Client: My target is a DNA-binding protein from Actinomycetes. Its sequence is: MPQGPADGFVEAVLVVVADIPPGRVATYGDIAALLGSRGARAVGQVMARYGADSPWWRVVRAGGRPPAGHAERARQHYDAEGTPLRASADEDGYRIELAACRWRA

The starting design is a 65-residue minibinder: MRELSEYEARAMLVRANRAGGGELADEHRSIFRKPVATEDLNRLVRLYYTDRDAFRAALRELAAR

Modelled complex:
Amino acid sequence: MPQGPADGFVEAVLVVVADIPPGRVATYGDIAALLGSRGARAVGQVMARYGADSPWWRVVRAGGRPPAGHAERARQHYDAEGTPLRASADEDGYRIELAACRWRA
Amino acid sequence: MRELSEYEARAMLVRANRAGGGELADEHRSIFRKPVATEDLNRLVRLYYTDRDAFRAALRELAAR
């Protein structure tokens, strides 16, 4: 499924993500909905391939799960930004409290 | 201003909302949850930079559809 830059999707995702304020988060689905887009999976692909220099930790999975494989690194950013977290028994160890900090763009 | 894709125009409108403080009424935000023709999105982007009263009026009209 093409997610190519010819239609500006990559750039649009990165622009929206750059605007998420510190201490706030959006889900992959939230970003997709703002752009009228191809769904959360496509946003995830953009973040994985092009998101390294963006505030990638502010884009989270459903239920407030931190970005896959990056919970430890993301935690450092959440602590620095005051992002509200709660303890979780899963492998990530914590969840973002979406009700307290979900970005309403 | 050159014609933007739907994705580009929507991203610009998210930025416009943030520049206005991010506290705009929920009905103004409804544009982000509904299908809108690309030409209307482009018109909104142009109006944001040229005529804020017309921008608000157009946004309100499109949100009410």

What is the site like?

Consultant: The target's helices present hydrophobic F9, A12, V15, V16, L34 and L35 beside acidic D19. Its loops add D7, G8, G36 to R38, and W103 to A105. The structures and binding effects we discuss are all computed predictions rather than measurements.

Client: The first step mutates the binder's first helix: E to Q at position 8 and A to F at position 11. What happens?

Consultant: The variant is predicted to bind much more weakly. Binder E8 originally rests against target G8, and A11 against target A12 and V15; now no reliable pose emerges. Phenylalanine may crowd a space suited to a methyl group, though neither mutation is tested alone.

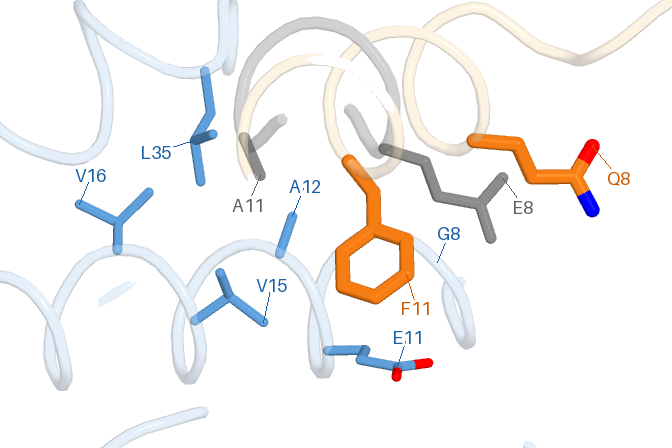
E to Q at position 8 and A to F at position 11 near target G8, A12 and V15, with old side chains gray, new ones orange and target residues blue. Only one of the repeated predictions is pictured each time, with dashes for its possible hydrogen bonds; the text goes by what most predictions agree on, which may be fewer bonds.

Client: What about V to I at position 14 with H to F at position 28?

Consultant: This pair is predicted to bind more tightly and becomes the current lead. Binder I14 keeps valine's contacts with target L34 and W103 but loses V16. Position 28, in the second helix, has no steady target contact before or after. Elsewhere, binder F32 gains target A105, while binder D26 loses its salt bridge to target R104. These mixed changes don't clearly explain the gain.

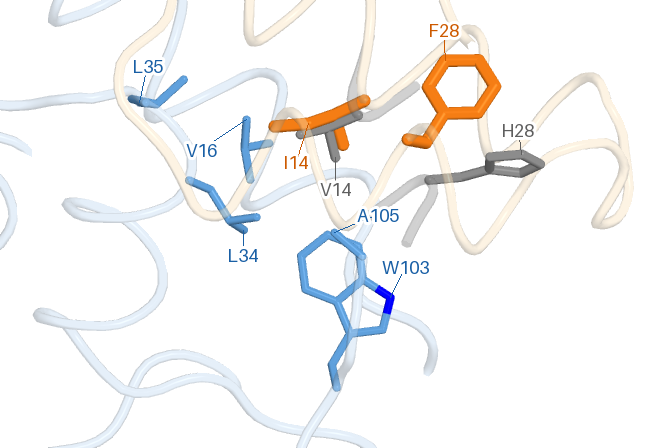
V to I at position 14 and H to F at position 28, with target V16, L34 and W103.

Client: And R to M at position 29 with F to K at position 32?

Consultant: Much weaker binding is predicted. In the current lead's second helix, R29 hydrogen-bonds to the backbone of target R104 and A105, and F32 lies against target L34 and A105. Methionine cannot donate those bonds and lysine brings charge to a nonpolar contact, which may be why the variant cannot be placed confidently.

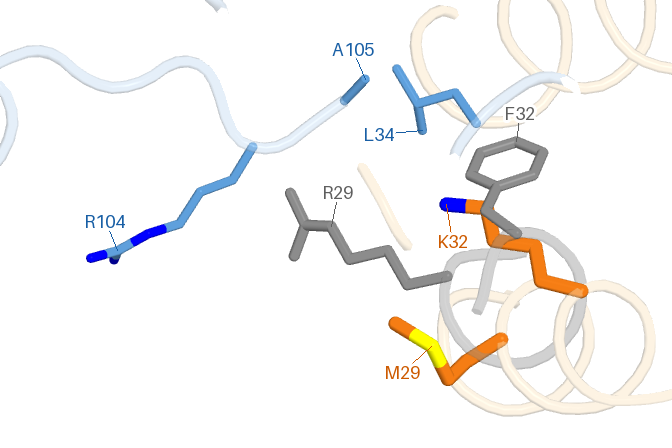
R to M at position 29 and F to K at position 32, beside target L34, R104 and A105.

Client: How about Y to A at position 7 and I to R at position 14?

Consultant: That design is predicted to bind far more weakly, and its pose is uncertain. Alanine removes a ring that touches target D7, F9, L35 and R38, while arginine puts a charge where isoleucine meets target L34 and W103. Either could be costly.

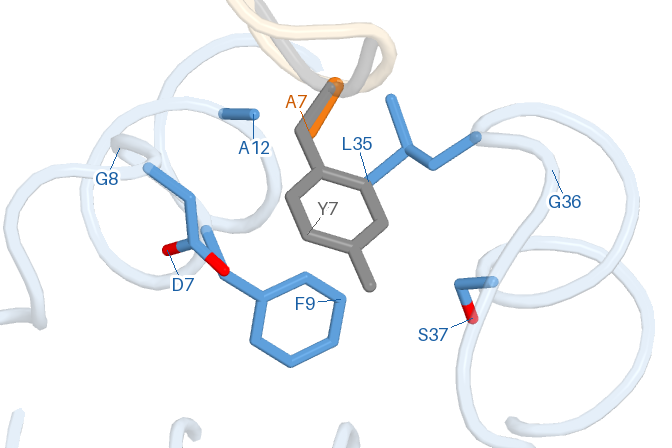
Y to A at position 7, overlaid on the earlier pose near target D7, F9 and L35.

Client: What does I to Y at position 14 do alongside F to L at position 32?

Consultant: Together they are predicted to weaken binding greatly, leaving no dependable pose. Both original residues touch target L34, so enlarging one and shrinking the other may spoil the fit around it.

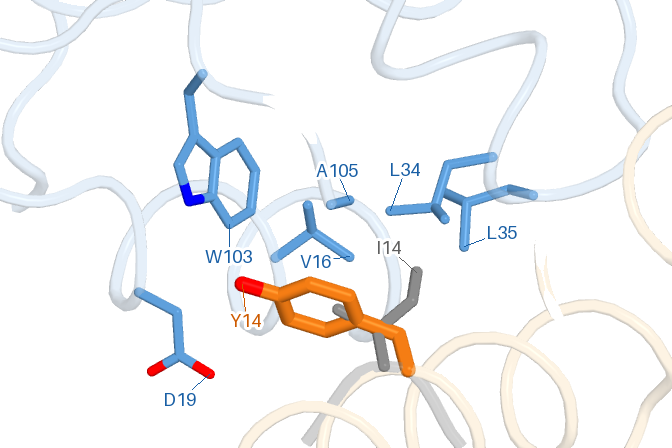
I to Y at position 14, among target V16, L34 and W103.

Client: Take N to V at position 17 next.

Consultant: The binder is predicted to bind much more weakly. Its N17, in the first helix, hydrogen-bonds to the backbone of target A105. Valine's side chain cannot, and no convincing pose remains, suggesting that this bond helps position the helix.

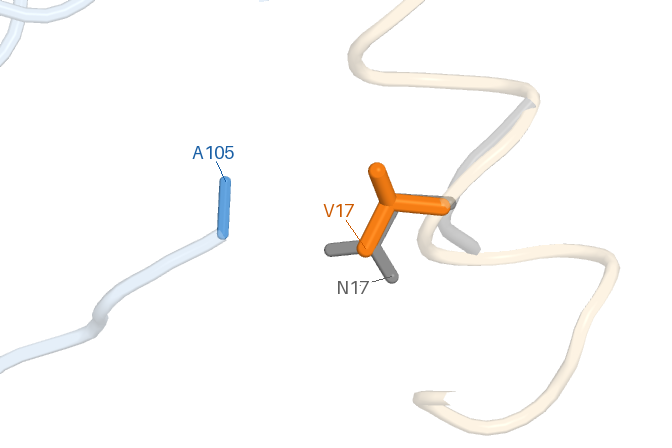
N to V at position 17, next to target A105.

Client: What follows from Y to T at position 7?

Consultant: Predicted binding is far weaker, with no settled placement. Threonine has a hydroxyl too, but is probably too short to replace the ring's packing against target F9 and L35.

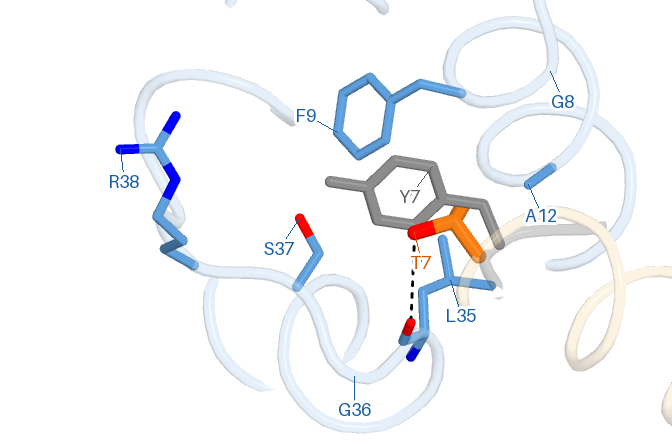
Y to T at position 7, with target F9, L35 and R38.

Client: And E to P at position 6 with Y to A at position 7?

Consultant: This variant is also predicted to bind much more weakly, and its placement is unclear. Binder E6 only grazes target L35 and G36, so losing the neighboring ring seems the likelier cause, though proline could also alter the start of the helix.

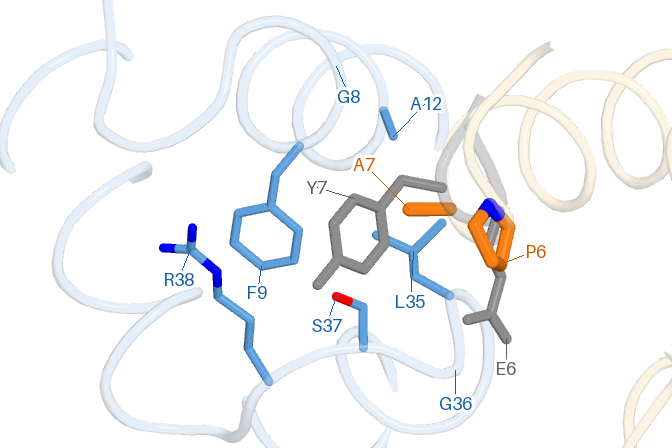
E to P at position 6 and Y to A at position 7, near target F9, L35 and G36.

Client: How does F to A at position 32 fare?

Consultant: It is predicted to bind far more weakly, without a trustworthy pose. Alanine presumably cannot reach target L34 and A105 as the ring does. Being a single mutation, it shows that binder F32 matters in its own right.

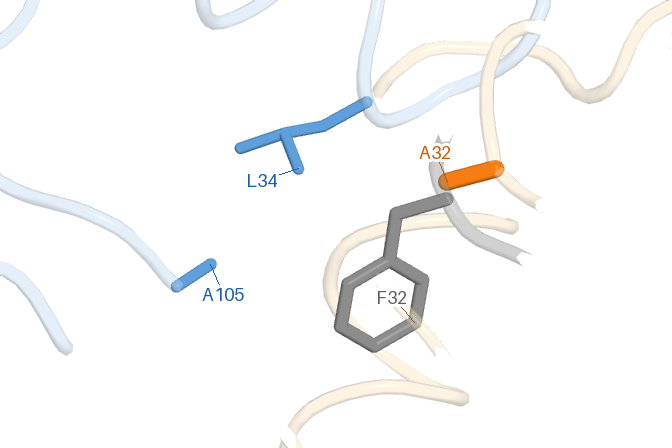
F to A at position 32, overlaid on the earlier pose beside target L34 and A105.

Client: What happens with Y to R at position 7 and I to Y at position 14?

Consultant: The design is predicted to bind much more weakly, and no firm placement emerges. Flexible, charged arginine may be a poor substitute for the ring against target F9 and L35, and could repel target R38. Tyrosine may be too bulky for isoleucine's place against target L34 and W103, though this step cannot say which mutation costs more.

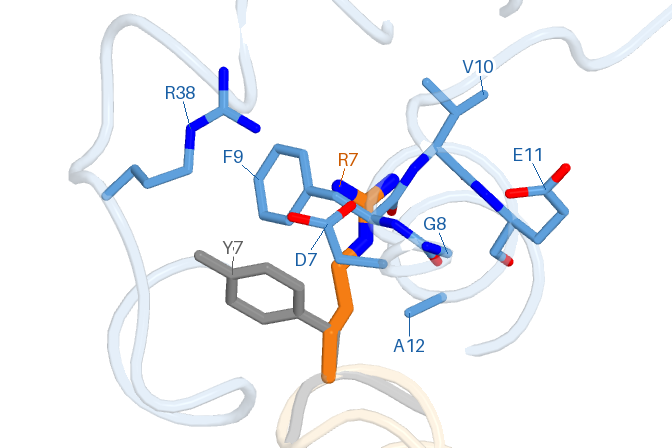
Y to R at position 7, overlaid on the earlier pose near target D7, F9 and R38.

Client: What about R to K at position 15 plus R to W at position 29?

Consultant: The prediction is much weaker binding, with no clear pose. Binder R15 forms a salt bridge with target D19, and lysine keeps that charge. Tryptophan is the more drastic change and may forfeit the hydrogen bonds to the backbone of target R104 and A105, but this step cannot separate the two.

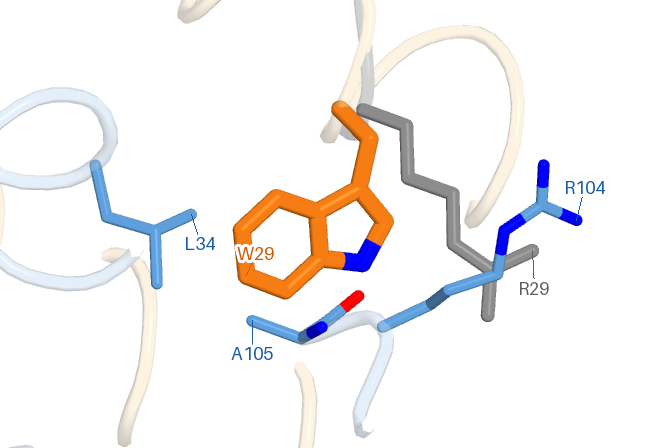
R to W at position 29, overlaid on the earlier pose beside target L34, R104 and A105.

Client: And R to W at position 18?

Consultant: With tryptophan there, the design is predicted to bind much more weakly. Binder R18 lies against target D19 and forms a salt bridge with it, whereas W18 touches target P21 and W103. The new packing apparently fails to make up for the lost charge pair.

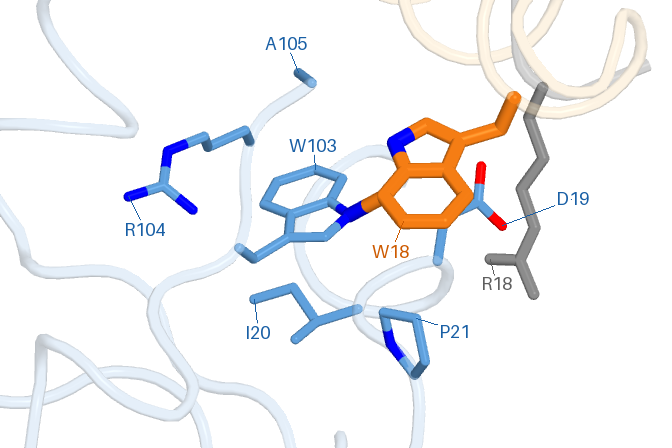
R to W at position 18, with target D19, P21 and W103.

Client: What comes of A to Y at position 11 with N to W at position 17?

Consultant: Binding is expected to be far weaker, and the complex is poorly defined. Tyrosine may be too large for alanine's place against target A12, and tryptophan probably disrupts the hydrogen bond to target A105.

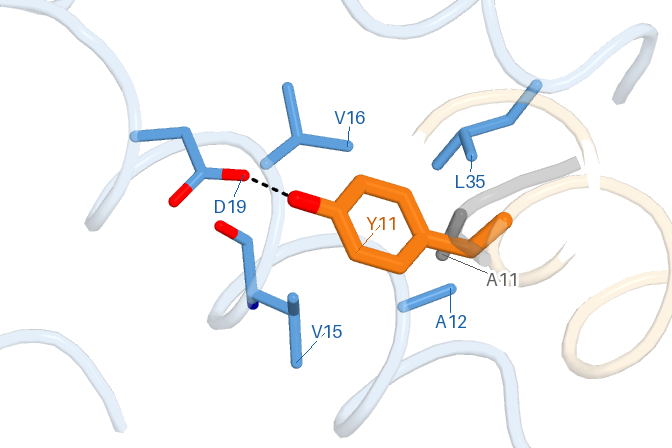
A to Y at position 11, facing target A12, V15 and V16.

Client: How about S to N at position 5 and R to W at position 10?

Consultant: The pair is predicted to bind much more weakly, with no reliable pose. Binder S5, in the loop before the first helix, hydrogen-bonds to the backbone of target D7, and binder R10 leans on target L35. The replacements may lack the geometry for those contacts.

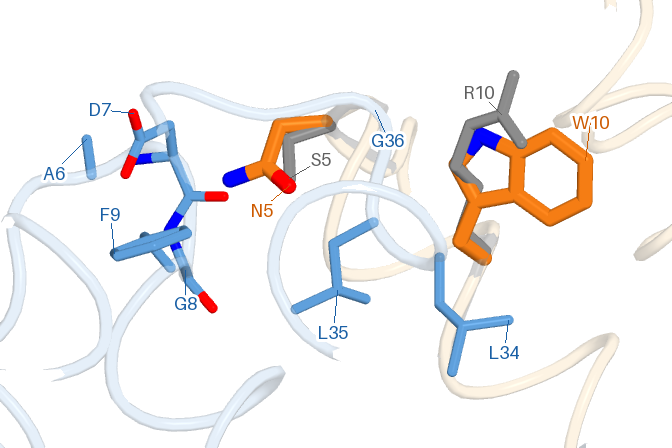
S to N at position 5 and R to W at position 10, overlaid on the earlier pose near target D7 and L35.

Client: And A to L at position 11 with R to N at position 18?

Consultant: Again the variant is predicted to bind far more weakly and cannot be placed with confidence. Leucine may crowd target A12, while short, neutral asparagine cannot form a salt bridge with target D19.

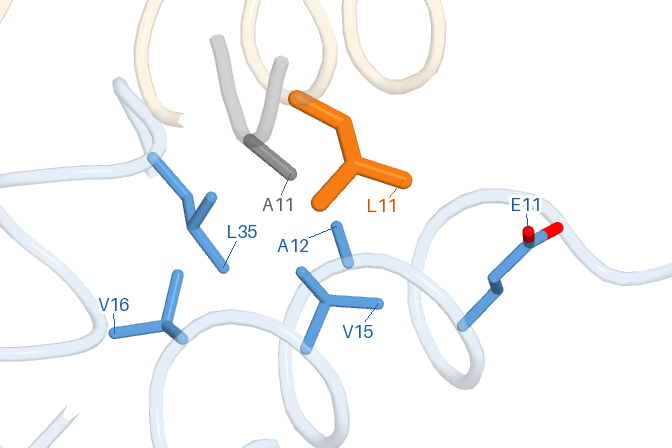
A to L at position 11, near target A12, V15 and V16.

Client: What does R to S at position 15 do?

Consultant: This design is predicted to bind more tightly and becomes the current lead. The salt bridge to target D19 gives way to a hydrogen bond with the same residue. Perhaps a compact polar group fits better, with binder R18 already supplying positive charge nearby.

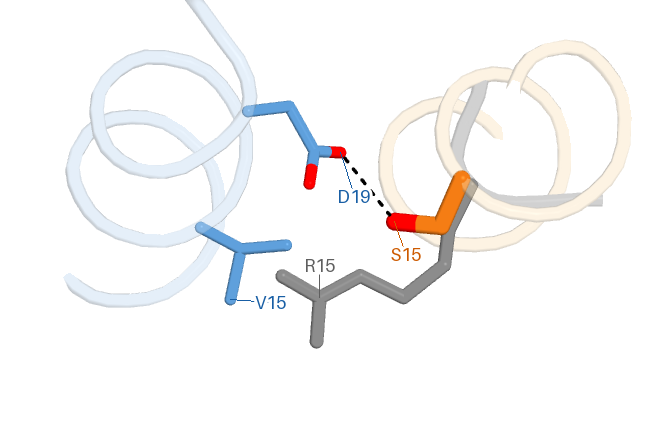
R to S at position 15, beside target V15 and D19.

Client: And Y to F at position 7 with I to V at position 14?

Consultant: Tighter binding is predicted, so both are kept. Binder F7 retains contact with target D7, F9 and L35 and trades target Q3 for R38, suggesting that the hydroxyl is dispensable. Restoring valine shifts position 14 from target L34 to V16 and W103. Neither mutation can be credited alone.

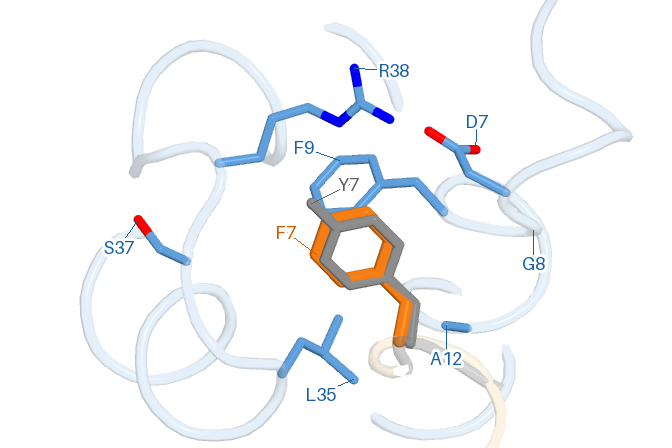
Y to F at position 7, among target D7, F9, L35 and R38.

Client: Which design is best overall?

Consultant: That one, which is predicted to bind far more tightly than the start: MRELSEFEARAMLVSANRAGGGELADEFRSIFRKPVATEDLNRLVRLYYTDRDAFRAALRELAAR

It carries Y to F at position 7, R to S at position 15 and H to F at position 28.

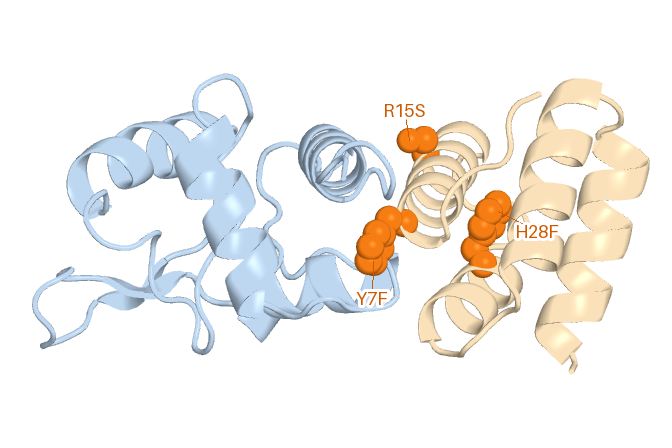
The final complex, with the target pale blue, the binder pale orange and side chains that differ from the start as orange spheres.

Client: So what does this target want from a binder?

Consultant: The predictions favor nonpolar packing edged with hydrogen bonds. That means an aromatic ring at binder position 7 against target F9 and L35, valine or isoleucine at 14 near target W103, and phenylalanine at 32 against target L34 and A105. Among polar residues, they favor binder S5 and N17 for the target's backbone, and binder S15 and R18 for target D19.

They disfavor shrinking the rings at 7 and 32, or placing hydrophobic residues at 17 and 18. Bulk at 11 or 14 and replacing the arginines at 10 or 29 also look unfavorable, though that evidence comes only from paired mutations.